This run concerned a nanobody against a DNA-binding protein from the bacterial order Burkholderiales. The target sequence, which may be a single domain of the protein, was MTDDLARELNEQFVQQFGPILSSAELVKALGYSSMAAYRQAITRDTVPVPLFQIRNRRGRFALARDVAIWLSEQRRSATMGGSARSTNDAK
The nanobody at the outset was QVQLQESGGGLVQAGGSLRLSCAASGNTIENYYMGWYRQAPGKEREFVAGIHLFLTDYADSVKGRFTISRDNAKNTVYLQMNSLKPEDTAVYYCAALDLPLSKVYWGQGTQVTVSS

Structure prediction before any mutation:
């Protein structure tokens, strides 16, 4: 993956949300359809970035940098998974 | 699942402009990372532009010339292409990335041809 894309995405996240993303921000940034879907992903341990807790604050948090790195990888891998054909397979 | 249909391609002179549209049906685009990719003959499909929430990103070759945008009410993503060059000639594909599922939905593509 390119360092430049992850850095550019991180700058945009930091500008809009700050260097640490709250649960409400993570639902949107990670593309979950709802807070309930995100909470299920936490329960199943399928959230794709490291989550942590902050003293005296409720909920889980993630570094904007980690979300940006992960998102840049999703963009890059899109052409790898679909390079052979166009598909609307929804599984 | 989401179905994507591109439109707006065509033949244009170098220096000209085109606006591509990607109409989505079957699901809202709000939760997807929406992107434009392109594939020239004999080349691999490459990233052009993407939009997610407030995030936009562009391939270096199109920065400053192309602008991605979306209209959630119309469930449509746009690619405004200005200052077109012959190197931009390709089939342009719309993509919807379902991030939690690591799944990509592709449109059928629209041809853009830039003559010198």

Residues in both chains are numbered sequentially, so the nanobody numbers do not follow an antibody scheme. The structures were modelled and the binding effects were predicted by scoring those modelled interfaces; nothing was measured.

The site on the target was largely helical, with nearby loops contributing. It mixed an oily surface (L9, F13, F17, L30, W70, L71) with charged residues (E8, K28, R75). In the starting model, the nanobody's CDR2 covered much of this ground. L53 touched K28 and A29, F54 met Q12, F13, Q16 and F17, and L55 met L9, Q12 and F13. The side chain of H52 hydrogen-bonded to the backbone of K28 and A29, and the backbone of T56 hydrogen-bonded to Q12. D57 formed a salt bridge with R75, as did framework K63 with E8. From CDR3, L99 reached L30, W70, L71 and Q74, while L97 and V104 touched A78. In CDR1, Y33 lay against R75.

Each mutant below was built on the incumbent, meaning the best design up to that point, and was compared with it.

### L55R

With the substitution L55R in CDR2, the complex was predicted to form far less readily than the incumbent's, so L55 stayed. The leucine had rested against the target's L9, Q12 and F13. The arginine could not be placed reliably in the model, leaving none of those contacts dependable. A likely reason is that a long, charged side chain is poorly suited to a spot lined by leucine and phenylalanine.

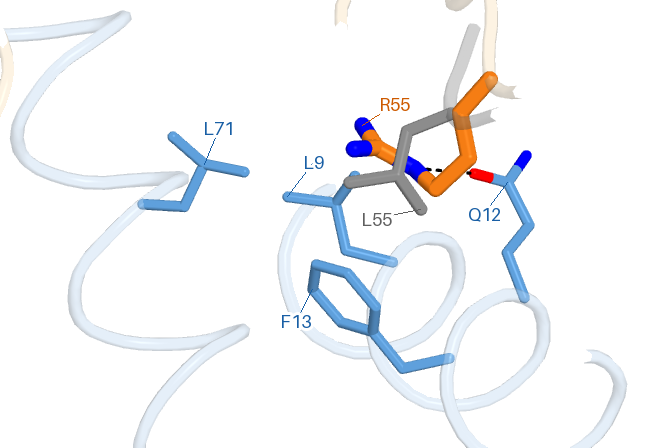
The L55R substitution, with the old side chain in gray, the new one in orange and the target's residues, including L9, Q12 and F13, in blue. Only one of the repeated predictions is pictured each time, with dashes for its possible hydrogen bonds; a bond that most other predictions lack is treated as absent in the text.

### Y33F

After Y33F in CDR1, the nanobody was predicted to show a loss in affinity relative to the incumbent, and Y33 was kept. Both tyrosine and phenylalanine lay against the target's R75, so the main contact survived. The binder's D57 also came close to the target's E8, placing two negative charges near each other. The substitution removes only a hydroxyl, and losing that polar group beside a charged arginine may have carried a cost, though the contacts do not settle it.

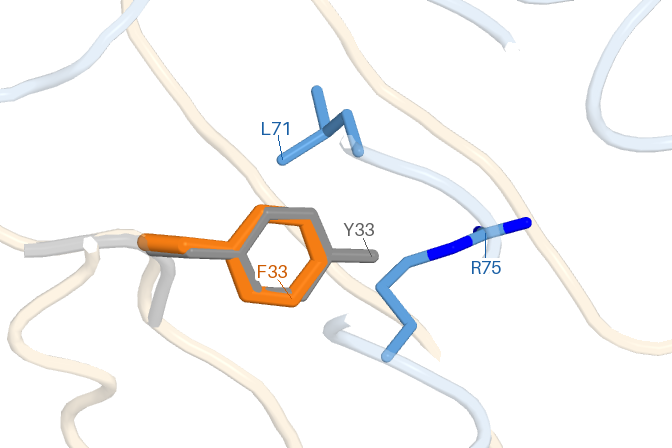
The Y33F substitution, shown with the target's L71 and R75.

### D57I

Applied to the incumbent, D57I in CDR2 was predicted to disfavor binding, and the aspartate was retained. D57 had touched the target's L5 and formed a salt bridge with R75. I57 kept the contact with L5 and added one with L9, but it carries no charge to pair with the arginine. The extra oily contact apparently did not make up for the lost salt bridge.

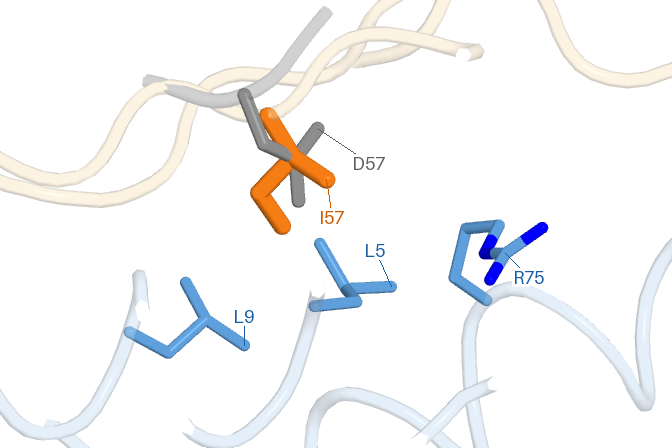
The D57I substitution, shown with the target's L5, L9 and R75.

### L99I with Y105E

Introduced together into CDR3, L99I and Y105E were predicted to impair binding severely, and neither was carried forward. I99 still met the target's L30, W70 and L71 but no longer reached Q74. Position 105 had no steady contact with the target before or after. The whole pose shifted, and the binder's L97 moved from A78 to Q74. Isoleucine is as oily as leucine but differently branched, which may have mattered in a close fit. Because the two substitutions came together, their shares cannot be separated.

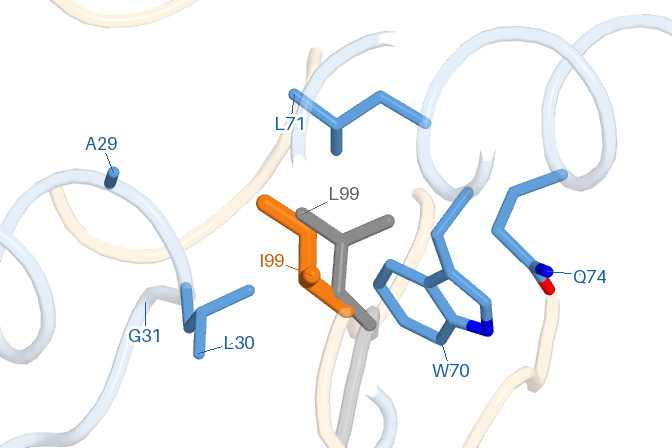
The L99I substitution, shown with target residues including L30, W70, L71 and Q74.

### F54Y with L55N

Once F54Y and L55N were made side by side in CDR2, the nanobody was predicted to grip the target much more loosely than the incumbent did. Both original residues were kept. F54 had covered the target's Q12, F13, Q16 and F17, and L55 had covered L9, Q12 and F13. Neither replacement settled into a reliable position. Both add polarity to an oily patch, a plausible reason for the drop, but this mutant does not show which did more harm.

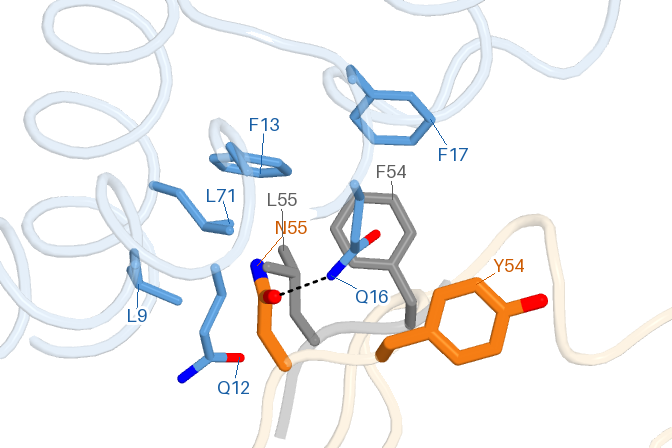
The L55N and F54Y substitutions, shown with target residues including L9, Q12, F13, Q16 and F17.

### Y33K with F54Y

With Y33K in CDR1 and F54Y in CDR2, the complex was predicted to form far less readily, and the incumbent stood unchanged. Y33 had lain against the target's R75, and F54 against Q12, F13, Q16 and F17. The model placed neither new side chain with confidence. Lysine would bring a positive charge towards an arginine, which is a likely penalty, but the effect of F54Y cannot be separated from it.

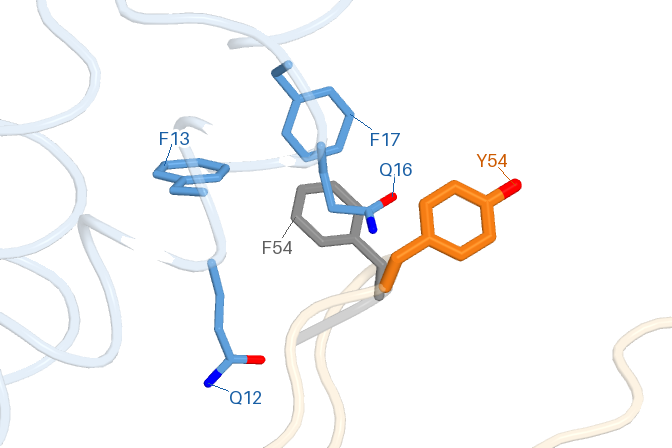
The F54Y substitution, shown with the target's Q12, F13, Q16 and F17.

### D57V

After D57V, the nanobody was predicted to show a large loss in affinity relative to the incumbent, so D57 remained. V57 touched the target's L5 and L9, just as I57 had, and likewise gave up the salt bridge with R75. Loss of the negative charge is the shared and most likely problem. The contacts do not explain why valine fared worse than isoleucine.

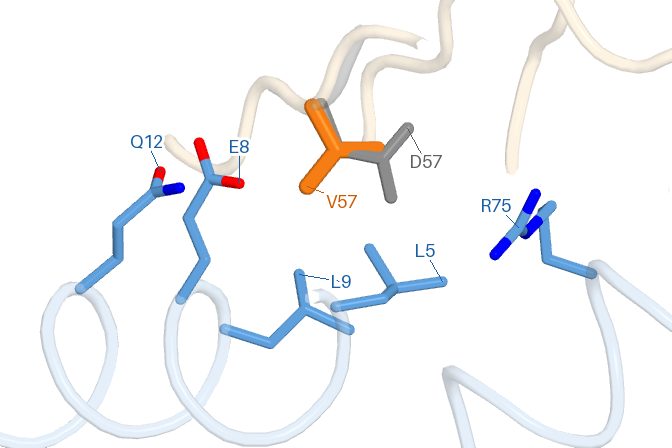
The D57V substitution, shown with target residues including L5, L9 and R75.

### L53F

Applied to the incumbent, L53F in CDR2 was predicted to favor binding, and it was carried forward. L53 had touched the target's K28 and A29. F53 kept both and also reached F17, while the binder's neighboring H52 gained a contact with L71. The larger aromatic ring probably helped by covering more of the oily surface.

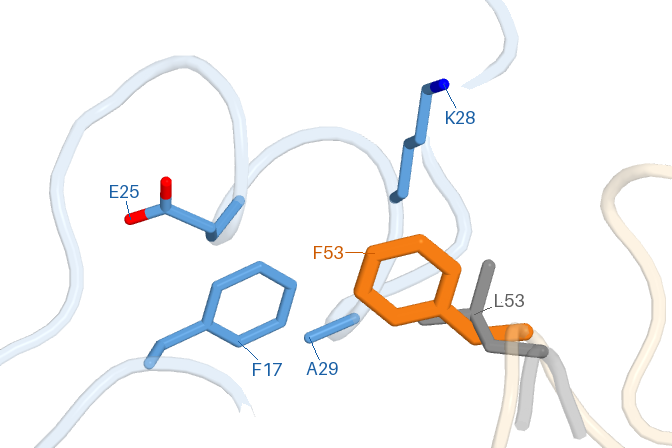
The L53F substitution, shown with the target's F17, E25, K28 and A29.

### Y33R

Introduced into the nanobody that now carried F53, Y33R was predicted to impair binding, and Y33 stayed in place. The arginine still lay against the target's R75, as the tyrosine had, but now two positive charges sat close together. Their repulsion is the likely reason for the loss.

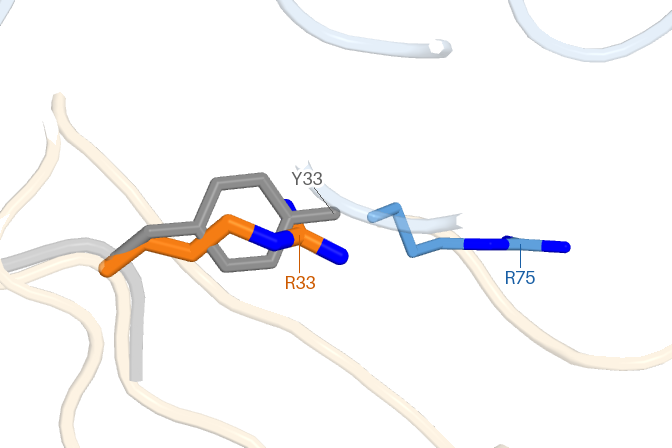
The Y33R substitution, shown with the target's R75.

### L55E

Once L55E was made, the nanobody was predicted to grip the target much more loosely than the incumbent did, and the leucine was kept. Its contacts with L9, Q12 and F13 were again replaced by a side chain with no dependable position. L55R had failed in the same way with the opposite charge, which suggests that charge of either sign is unwelcome in this oily spot.

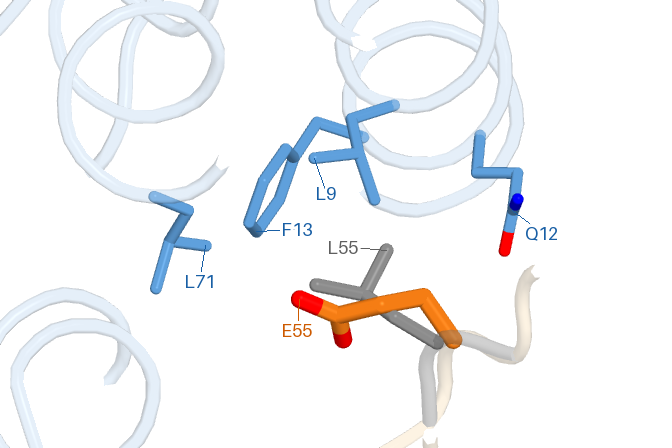
The L55E substitution, shown with target residues including L9, Q12 and F13.

### L55A

With L55A, the complex was predicted to form far less readily, and L55 was retained once more. Alanine is uncharged and nonpolar, but it made only slight contact with the target's L9 and Q12 and none with F13. Here the likely shortfall was size: the side chain was too small to fill the space leucine had occupied.

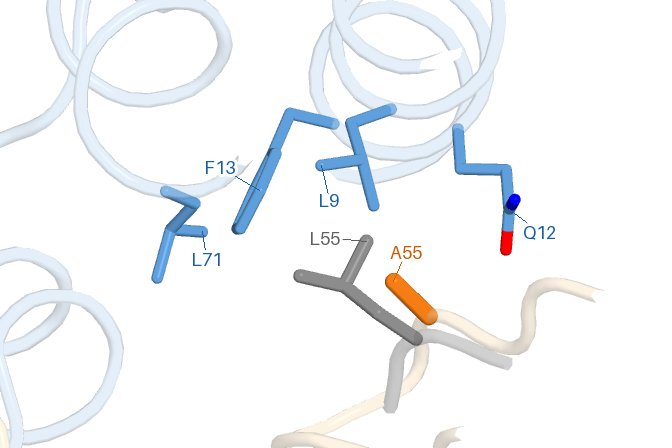
The L55A substitution, shown with target residues including L9, Q12 and F13.

### F53R

After F53R, the nanobody was predicted to show a large loss in affinity relative to the incumbent, so F53 was kept. The phenylalanine had touched the target's F17, K28 and A29, whereas the arginine touched only K28, another positively charged residue. Nearby, H52 lost L71, F54 lost Q12 and L55 lost L9. The side chain of Y37 did gain a hydrogen bond to the backbone of R75. Trading an oily ring for a charge beside a lysine is the probable fault.

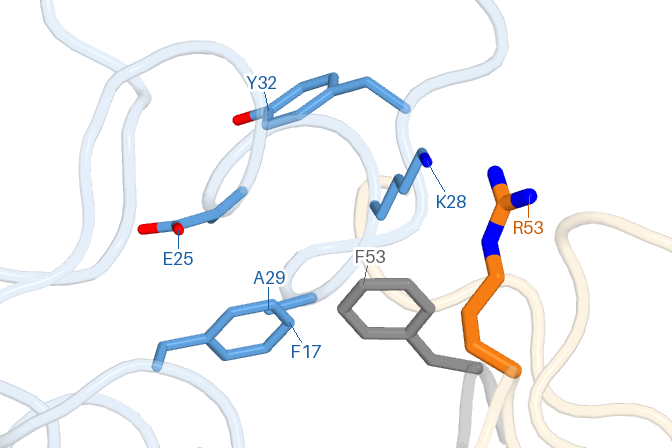
The F53R substitution, shown with target residues including F17, K28 and A29.

### L99A

Applied to the incumbent, L99A in CDR3 was predicted to disfavor binding strongly, and L99 remained. The leucine had reached the target's L30, W70, L71 and Q74; the alanine had no reliable placement against any of them. Lost bulk is the likely cause. Made alone, this substitution also showed that position 99 matters in its own right.

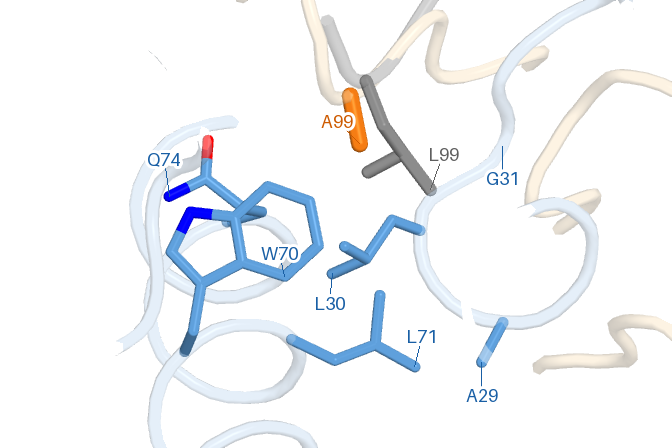
The L99A substitution, shown with target residues including L30, W70, L71 and Q74.

### F54M

Introduced into the incumbent, F54M in CDR2 was predicted to improve binding, and it was carried forward alongside F53. M54 touched the same four target residues as F54 had: Q12, F13, Q16 and F17. The binder's F53 also gained a contact with F13. Methionine is oily and flexible, so it may have kept the surface covered while leaving its neighbor better placed.

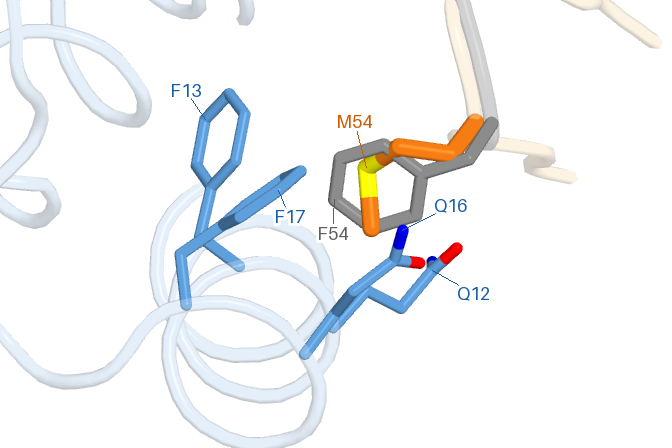
The F54M substitution, shown with the target's Q12, F13, Q16 and F17.

### Y33F, on the newer background

Once Y33F was made in the nanobody carrying F53 and M54, it was predicted to grip the target much more loosely than the incumbent did, and Y33 was kept. F33 still touched R75. Y37 gained a side-chain hydrogen bond to the backbone of R75 and a contact with A78, and D57 gained L9. Against that, F53 lost E25, and M54 lost Q12 and F13. The missing hydroxyl may again have mattered, but the weaker CDR2 contacts could equally account for the drop.

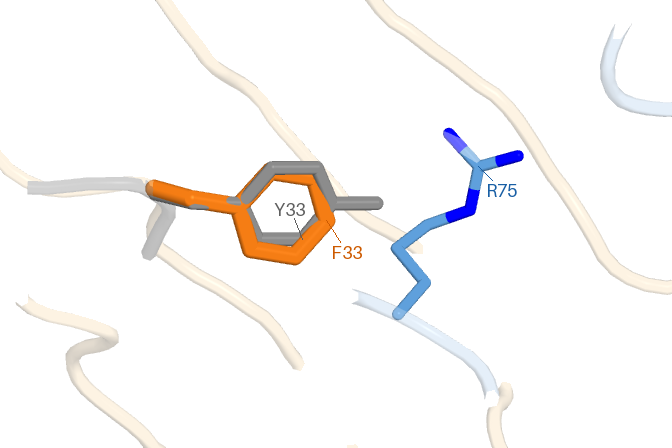
The Y33F substitution on the newer background, shown with the target's R75.

### Y33F with V104W

With Y33F in CDR1 and V104W in CDR3, the complex was predicted to form more readily than the incumbent's, and both substitutions were carried forward. F33 kept its contact with R75. V104 had touched only A78, while W104 touched A78 and R75 and hydrogen-bonded to S77. The binder's S102 gained a hydrogen bond to Q74, although K63 lost its salt bridge with E8. Since Y33F alone had just been predicted to be harmful on this same background, the gain appears to depend on W104, whose larger surface and polar contact probably outweighed the losses. V104W was never tried with Y33 in place.

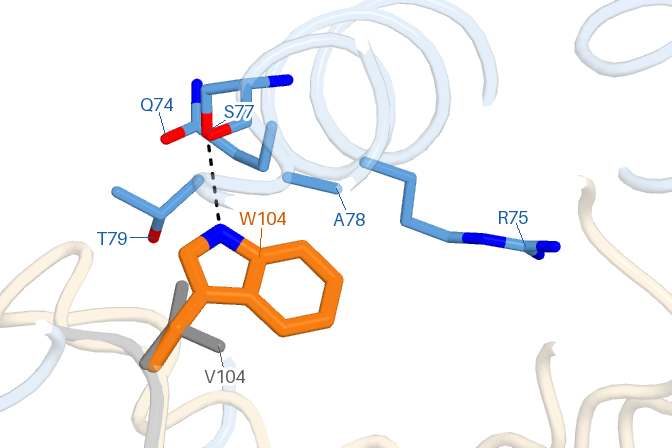
The V104W substitution, shown with target residues including R75, S77 and A78.

### The overall best

The last mutant was the overall best, carrying Y33F, L53F, F54M and V104W. It was predicted to bind far better than the starting nanobody, and its modelled interface was confident. Its sequence was QVQLQESGGGLVQAGGSLRLSCAASGNTIENYFMGWYRQAPGKEREFVAGIHFMLTDYADSVKGRFTISRDNAKNTVYLQMNSLKPEDTAVYYCAALDLPLSKWYWGQGTQVTVSS

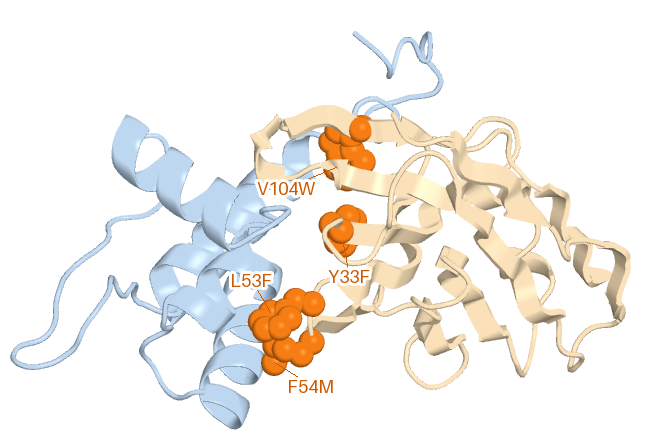
The whole final complex, with the target in pale blue, the nanobody in pale orange and the side chains that differ from the start as orange spheres.

### What this target wants from a binder

The predictions favor an oily CDR2 against the target's helices. Position 55 carried much of the interface and called for leucine: arginine, glutamate and alanine each did far worse, and asparagine failed in a pair. Position 53 favored a large aromatic, with phenylalanine ahead of leucine and arginine poor. Position 54 favored flexible, oily methionine over phenylalanine; tyrosine appeared only in losing pairs, so its own effect is unknown.

At position 57, the predictions favor keeping the aspartate that pairs with R75, since neither oily replacement made up for it. In CDR3, position 99 needs leucine's bulk; alanine did badly, while the verdict on isoleucine is clouded by Y105E. Tryptophan at 104 looks valuable, at least alongside F33.

Position 33 depends on its surroundings. Tyrosine was preferred to phenylalanine until W104 arrived, and whether tyrosine would do better still with W104 is untested. A positive charge there is best avoided, because it faces R75. More broadly, the predictions advise against placing charged or undersized side chains on the oily patch, or positive ones beside K28 and R75.